Editing a nanobody against a DUF4288 protein

The target is a DUF4288 domain-containing protein from Verrucomicrobiae. Its site spans strands rich in aromatic side chains, along with neighbouring loops and helices that carry several acidic ones.

Target sequence: MYSNYSSRLVYWANVEFSYEPGSRHHGEYEGGFVYCFVQASDARDALEQFQIEFAGRKLGIRFIEFISLYADVPWQSEKDQLHYDKIAARASTSEEVIFDSFEIYERR

Starting nanobody: QLQLVESGGGLVQAGGSMRLSCAASGSWLRREFGWHRQAPGKQRELVAAINIDGTTYDDSVKGRFTISRDNTKNTVYLQMNSLKVEDTAVYYCARGHPLTNEWIYWGQGTQVTVSS

Co-folded model of the target and the binder:
């Protein structure tokens, strides 16, 4: 769909995930949180792309704290803005989902 | 899970010291954390906050209280010195939402009682 490509913008989400059967860490770690970024036409498109990417990695989505248009963030911290702007810039030139650092729960 | 669990409260004499701890699970890096307190019959008030840019304090506690964080333990602390009877309250740890900066994630609270 041409209109989808011409109107795609960077969306991001903070996602809680679990390691599912078939993942390298299943049975070793429970899961964690990760910020993820993608070019999408809207939040639903972004969610679908995240779902596909997480499923491909054998990660179950447990909770999504937010999905939002990156440009709308009312930054309170210059340091945070600088950090996430770099990731969003990578996402703006990629067809792939781009991840920040995984924050993994302690081993149990 | 985005859980916060406070500990370290109790009874202390005026002039004494106490350290509160807040163990945070889930999303931790680059999050804002704050200590709030609520005395009986009063509204909950922000006491101290910490984020990547630094710390802030309510005027009533400046010079007496220190907020800090240990990223290796995912724990936020409130060191309270020179305690006064008016510091008596339930102290709550809170985590800010990354988009709105609203305090929407709360612990259960820990009672601090300062006796004269």
């Amino acid at each position: 769909m041409y209109s989808n490509y011409s109107s795609r913008l960077v969306y991001w989400a903070n996602v809680e995930f679990s390691y599912e059967p078939g993942s390298r860490h299943h049975g070793e770690y429970e899961g964690g949180f990760v910020y993820c970024f993608v070019q999408a036409s809207d939040a639903r498109d972004a969610l679908e792309q995240f779902q596909i990417e997480f499923a491909g990695r054998k990660l179950g989505i447990r909770f999504i704290e937010f999905i939002s248009l990156y440009a709308d963030v009312p930054w309170q911290s210059e340091k945070d803005q600088l950090h996430y702007d770099k990731i969003a810039a990578r996402a703006s030139t990629s067809e792939e989902v781009i991840f920040d650092s995984f924050e993994i729960y302690e081993r149990r | 899970q985005l859980q916060l669990v406070e500990s370290g409260g109790g009874l202390v004499q005026a002039g004494g010291s106490m350290r509160l701890s807040c163990a945070a699970s889930g999303s931790w890096l680059r999050r804002e954390f704050g200590w709030h307190r609520q005395a009986p019959g009063k509204q909950r008030e922000l006491v101290a906050a910490i984020n990547i840019d630094g710390t802030t304090y309510d005027d009533s506690v400046k010079g007496r209280f220190t907020i800090s964080r240990d990223n290796t333990k995912n724990t936020v602390y409130l060191q309270m010195n020179s305690l006064k009877v008016e510091d008596t309250a339930v102290y709550y740890c809170a985590r800010g939402h990354p988009l709105t900066n609203e305090w929407i994630y709360w612990g259960q609270g820990t009672q601090v009682t300062v006796s004269s």

Nothing here is measured: structures and outcomes alike are computed predictions. Numbering runs sequentially along each chain, without an antibody scheme. Every edit is to the binder, and each mutant is built on and compared with the incumbent, the best design so far.

Q: Gly26 in CDR1 only grazes target Phe33 and Tyr105. Does Gly26Tyr favour or disfavour predicted binding?

A: It strongly disfavours it. The mutant cannot be placed reliably on the target. Perhaps this spot lacks room for a ring, or needs glycine's backbone freedom.

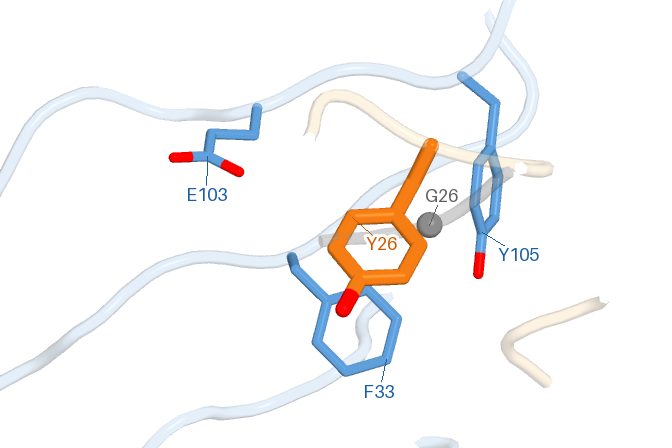
Gly26Tyr beside target Phe33, Glu103 and Tyr105, with the old residue gray, the new one orange and the target's residues blue. The close-ups each come from a single predicted structure, whose polar contacts are dashed; the text goes by what most predictions agree on, which may be fewer bonds.

Q: Ile52 in CDR2 rests against target Lys79 and Asp80. What is the verdict on Ile52Ser?

A: Favourable; predicted binding goes up, and this mutant becomes the incumbent. Ser52 hydrogen-bonds to target Asp80, although binder Arg30 loses its salt bridge to that residue. A small hydroxyl probably suits this charged patch better than a hydrocarbon branch.

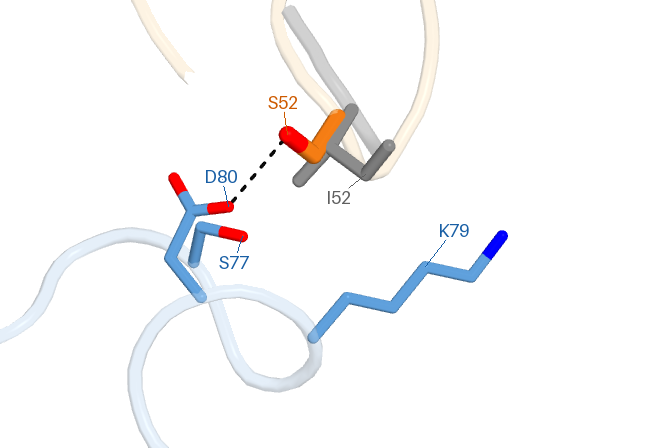
Ile52Ser beside target Ser77, Lys79 and Asp80.

Q: Glu32 in CDR1 has no lasting contact with the target. With Glu32Lys, would binding get stronger?

A: Yes, it is predicted to, and the edit is kept. Lys32 merely brushes target Gln76, while binder Asp53 now leans on target Lys79. With so little direct contact, the benefit may come from reversing a negative charge near an acidic surface.

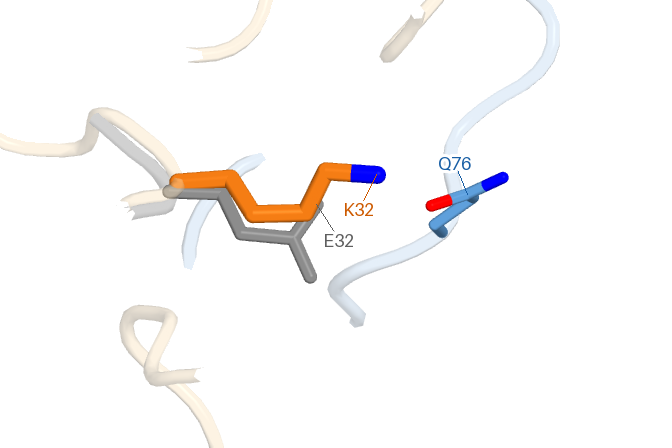
Glu32Lys beside target Gln76.

Q: Arg30 in CDR1 hydrogen-bonds to target His83 and lies against both it and Tyr84. Would Arg30Tyr be expected to raise or lower binding?

A: Lower it, and by a lot. Tyr30 finds no stable partner, and binder Asp53 stops leaning on target Lys79. A rigid, neutral ring apparently cannot replace arginine's long, charged reach to this helix.

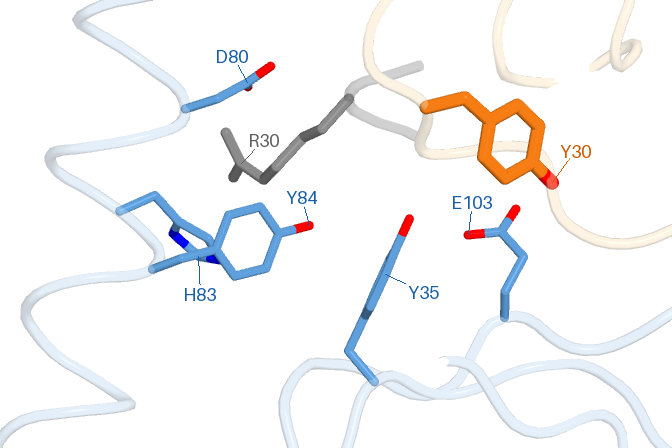
Arg30Tyr with target Asp80, His83 and Tyr84.

Q: In CDR1, Trp28 grazes target Glu103, while Leu29 rests on it and bonds to it through the backbone. Leu99 in CDR3 sits against target Trp12 and Phe66. What happens with Trp28Phe + Leu29Arg + Leu99Pro?

A: Predicted binding improves, and all three edits carry forward. Phe28 makes a backbone hydrogen bond to target Glu103, and Arg29 keeps leucine's contacts while adding a bond to the backbone of target Phe102. Pro99 stays on target Phe66, and binder Pro98 picks up Trp12 while leaving Glu65.

Elsewhere, binder Arg30 regains its bridge to target Asp80 and binder Leu2 reaches target Phe63, though binder Ser27 loses its bond to Glu103. Proline may stiffen CDR3 usefully, but this mutant cannot assign credit to any one edit.

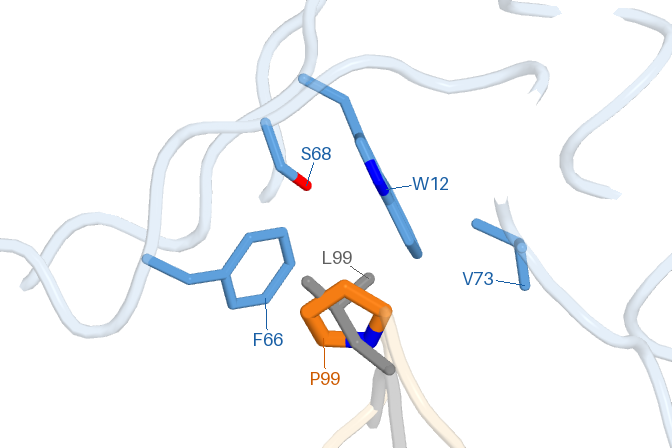
Leu99Pro with target Trp12, Phe66, Ser68 and Val73.

Q: Binder Arg29 contacts target Phe102 and Glu103. In CDR3, His97 lies on target Phe66, and Asn101 touches target Gln76 and bonds to the backbone of Pro74. Weaker or stronger: the binder with Arg29His + His97Lys + Asn101Ile?

A: Weaker, by prediction. His29 holds only target Glu103, Lys97 shifts to target Glu65, and Ile101 touches target Pro74 and Gln76 without the hydrogen bond. Binder Leu2 leaves target Phe63, and binder Asp53 ends up near the like-charged target Glu78. Several of these changes could contribute.

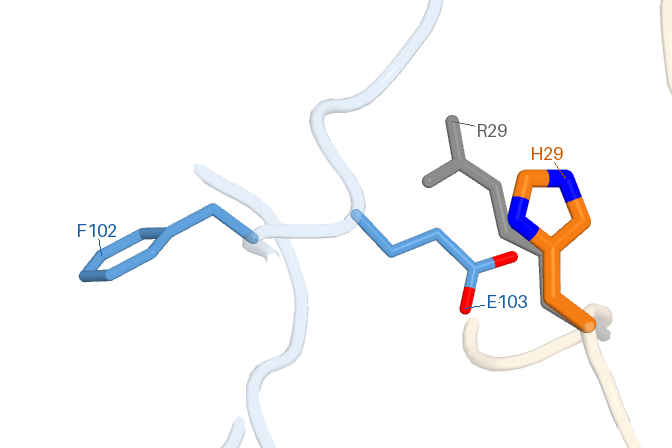
Arg29His beside target Phe102 and Glu103.

Q: Thr100 in CDR3 just skims target Pro74. Does Thr100Gln favour or disfavour binding?

A: It disfavours predicted binding. Gln100 is just as loosely engaged. Binder Asn101 gains a hydrogen bond to target Gln76, and binder Arg29 loses its bond to target Phe102. These contacts do not clearly explain the drop.

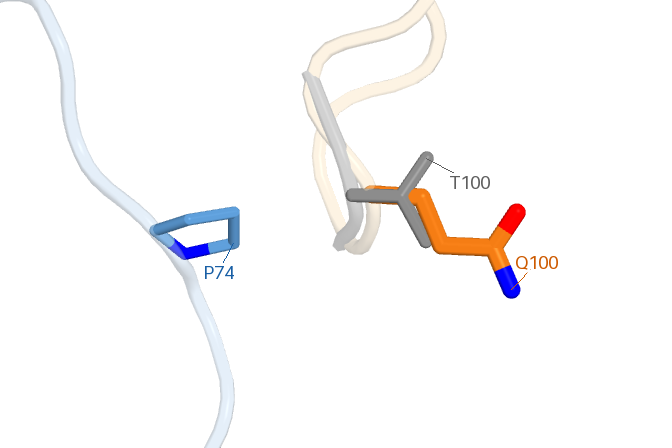
Thr100Gln beside target Pro74.

Q: Binder Arg29 bonds to the backbone of target Phe102 and also holds Glu103. What is the verdict on going back with Arg29Leu?

A: Neutral; predicted binding is about flat, and the incumbent keeps arginine. Leu29 retains the packing and backbone bond to target Glu103, so the lost Phe102 bond looks dispensable. The earlier three-edit gain therefore probably owes more to Trp28Phe, Leu99Pro or both.

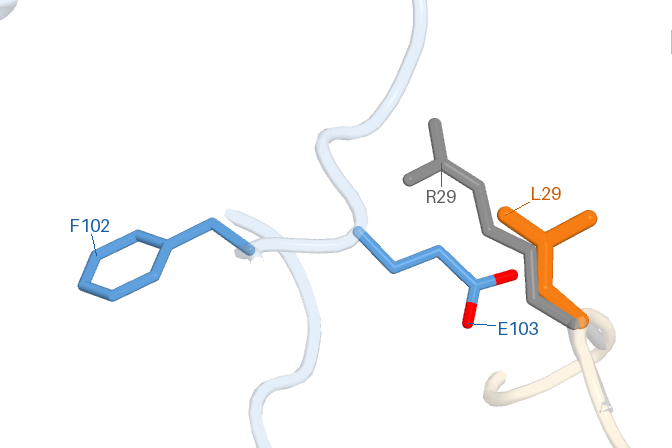
Arg29Leu beside target Phe102 and Glu103.

Q: Binder Pro99 rests on target Phe66. With Pro99Arg, would binding get stronger?

A: No, it is predicted to weaken instead. Arg99 leaves that ring to hydrogen-bond with target Ser68 and lie against Val73, and binder Pro98 loses target Trp12. The new contacts seem a poor trade for packing on the aromatic patch.

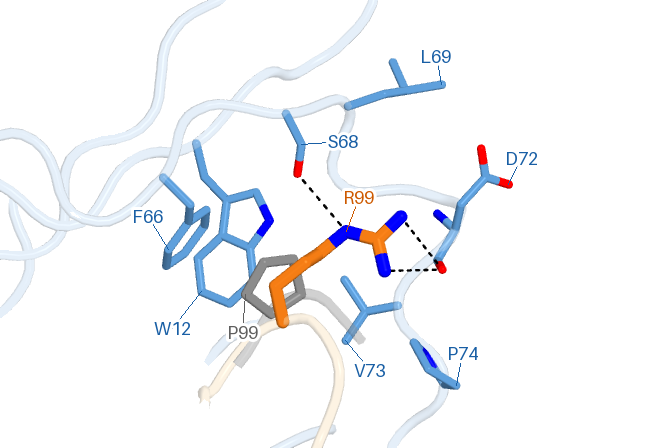
Pro99Arg with target Trp12, Phe66, Ser68 and Val73.

Q: Binder Arg29 still engages target Phe102 and Glu103. Would Arg29His alone be expected to raise or lower binding?

A: Neither; it would likely leave binding about the same. His29 keeps the contacts with target Glu103 and drops the Phe102 bond. This points to His97Lys, Asn101Ile or the combination as the trouble in the earlier mutant containing this edit.

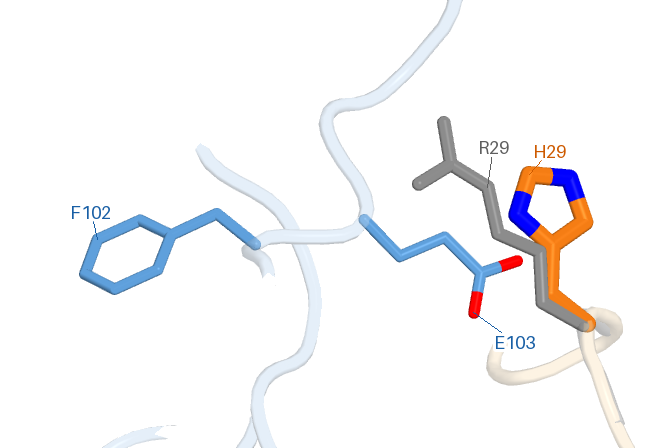
Arg29His as a single edit, beside target Phe102 and Glu103.

Q: What happens if Arg29Asn puts a short amide in place of that same arginine, next to target Phe102 and Glu103?

A: Very little; modelled binding is roughly unchanged. Asn29 also keeps only the contacts with target Glu103. The position is probably tolerant because that hydrogen bond uses the binder's backbone, which all these residues supply.

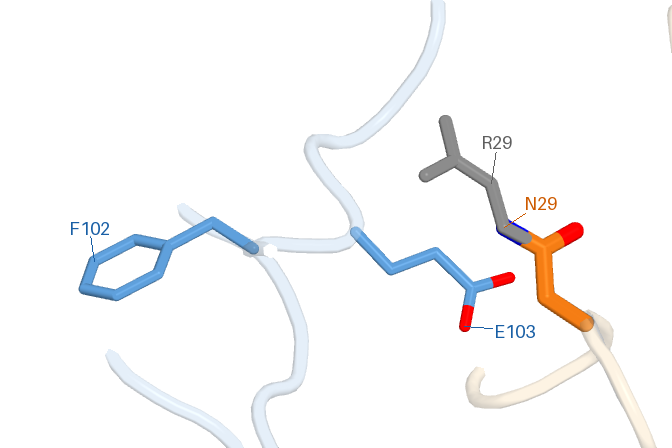
Arg29Asn beside target Phe102 and Glu103.

Q: Binder Gly26 brushes target Phe33 and Glu103. In CDR2, Ser52 bonds to target Asp80, and Asp53 to target Ser77 and the backbone of Glu78 and Lys79. Weaker or stronger: the binder with Gly26Ala + Ser52Thr + Asp53Glu?

A: Far weaker, by prediction. There is no trustworthy arrangement from which to read contacts. Each edit adds just one carbon, which suggests tight geometry at one or more of these positions.

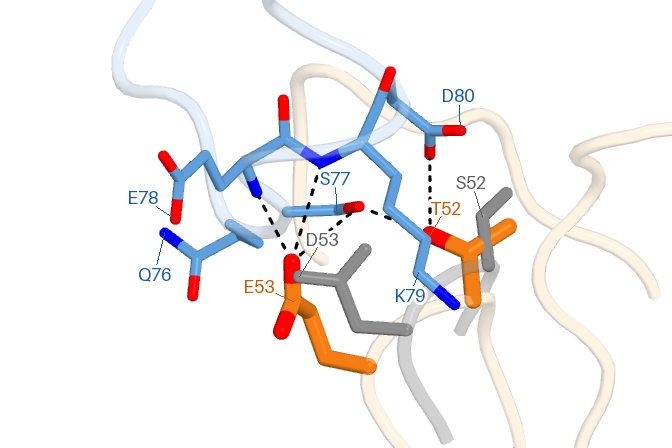
Ser52Thr + Asp53Glu beside target Ser77, Glu78, Lys79 and Asp80.

Q: Binder Arg30 forms a salt bridge with target Asp80 and contacts His83 and Tyr84. Binder Arg31 bridges to target Glu65, and binder Thr100 skims target Pro74. Does Arg30Asn + Arg31His + Thr100Phe favour or disfavour binding?

A: It heavily disfavours predicted binding. Asn30 hydrogen-bonds to target Tyr84 and His31 to target Tyr35, while Phe100 remains peripheral. Losing both salt bridges is a plausible cause, even though binder Arg95 steps in at target Glu65, but the edits' effects cannot be separated.

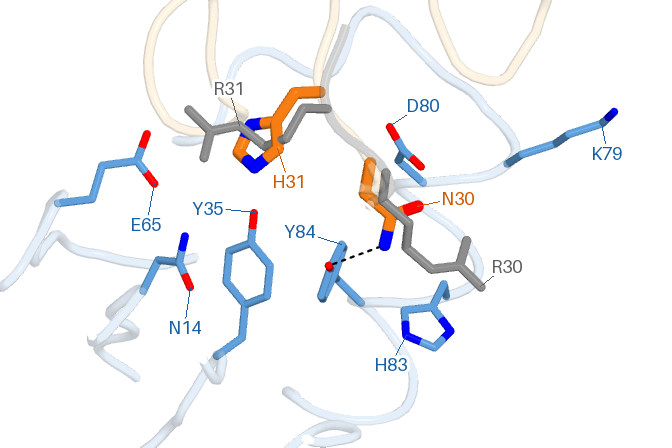
Arg30Asn + Arg31His with target Tyr35, Glu65, Asp80, His83 and Tyr84.

Q: Binder Gly26 lightly touches target Phe33 and Glu103, Asn51 in CDR2 grazes target Gln76 and Ser77, and binder Pro99 sits on target Phe66. What is the verdict on Gly26Leu + Asn51Asp + Pro99Val?

A: Unfavourable; computed binding falls sharply. Leu26 hardly meets target Phe33, Asp51 has no steady partner, and Val99 stays on target Phe66. Binder Arg31 moves to target Tyr35, leaving its Glu65 bridge to binder Arg95. Replacing glycine may distort CDR1, though the added negative charge or lost proline could also matter.

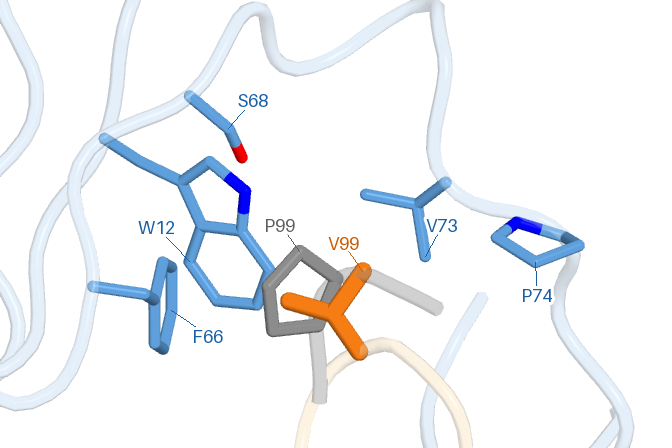
Pro99Val with target Trp12, Phe66 and Val73.

Q: Pro98 in CDR3 nestles among target Trp12, Tyr35 and Phe66. With Pro98Arg, would binding get stronger?

A: No, it is predicted to weaken greatly. Yet Arg98 keeps those neighbours, hydrogen-bonds to target Tyr35 and Tyr84, and bridges to Asp80, so the contacts do not explain the result. Burying a bulky charge or losing proline's rigidity may cost more than the bonds return.

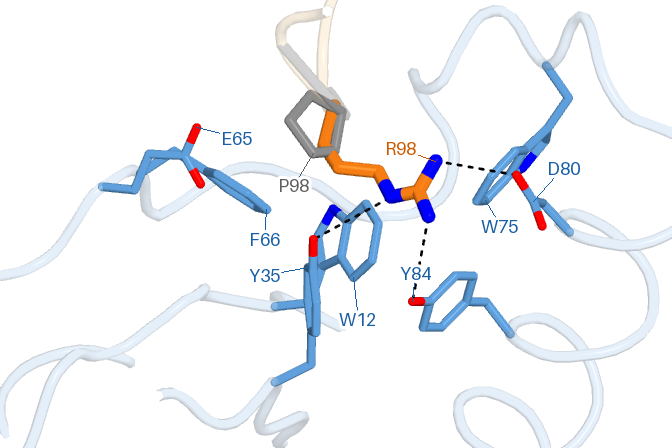
Pro98Arg with target Trp12, Tyr35, Phe66, Asp80 and Tyr84.

Q: Binder Arg30 holds target Asp80, His83 and Tyr84, binder Ser52 bonds to that same Asp80, and binder Pro99 lies on target Phe66. What happens with Arg30Phe + Ser52Pro + Pro99Tyr?

A: Predicted binding gets much weaker. Tyr99 spreads across target Trp12, Phe66, Val73, Pro74 and Trp75 and bonds to Ser68. However, Phe30 retains only packing on target His83, and Pro52 scarcely reaches the helix. Losing both links to target Asp80 may outweigh the extra packing.

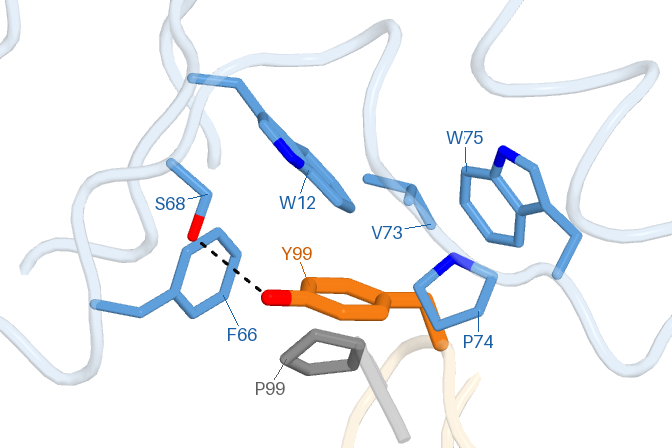
Pro99Tyr with target Trp12, Phe66, Ser68 and Trp75, the old binder overlaid on the new pose.

The best design overall carries Trp28Phe + Leu29Arg + Glu32Lys + Ile52Ser + Leu99Pro. Its interface is confidently modelled, and it is predicted to bind far better than the start.

Final sequence: QLQLVESGGGLVQAGGSMRLSCAASGSFRRRKFGWHRQAPGKQRELVAAINSDGTTYDDSVKGRFTISRDNTKNTVYLQMNSLKVEDTAVYYCARGHPPTNEWIYWGQGTQVTVSS

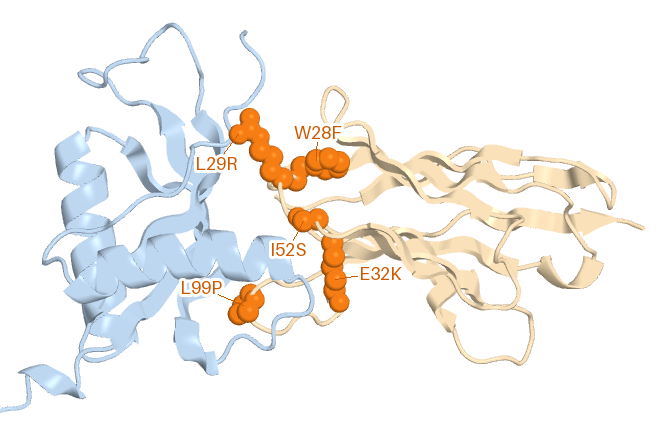
The whole final complex, with the target pale blue, the binder pale orange and the side chains that differ from the start as orange spheres.

What does this target want? The predictions favour positive and polar groups facing its acidic residues: binder Arg30 at target Asp80 and the neighbouring His83 and Tyr84, binder Arg31 at target Glu65, a small serine at binder position 52, and lysine over glutamate at 32. On the target's aromatic patch of Trp12, Tyr35 and Phe66, they favour the binder's compact Pro98 and Pro99. Binder position 29, which bonds through its backbone, accepts arginine, leucine, histidine and asparagine about equally.

The predictions argue against arginine at binder positions 98 or 99, and against replacing binder Gly26 or Arg30. Every mutant that changes either of those two fares far worse, although only tyrosine is tested alone at each.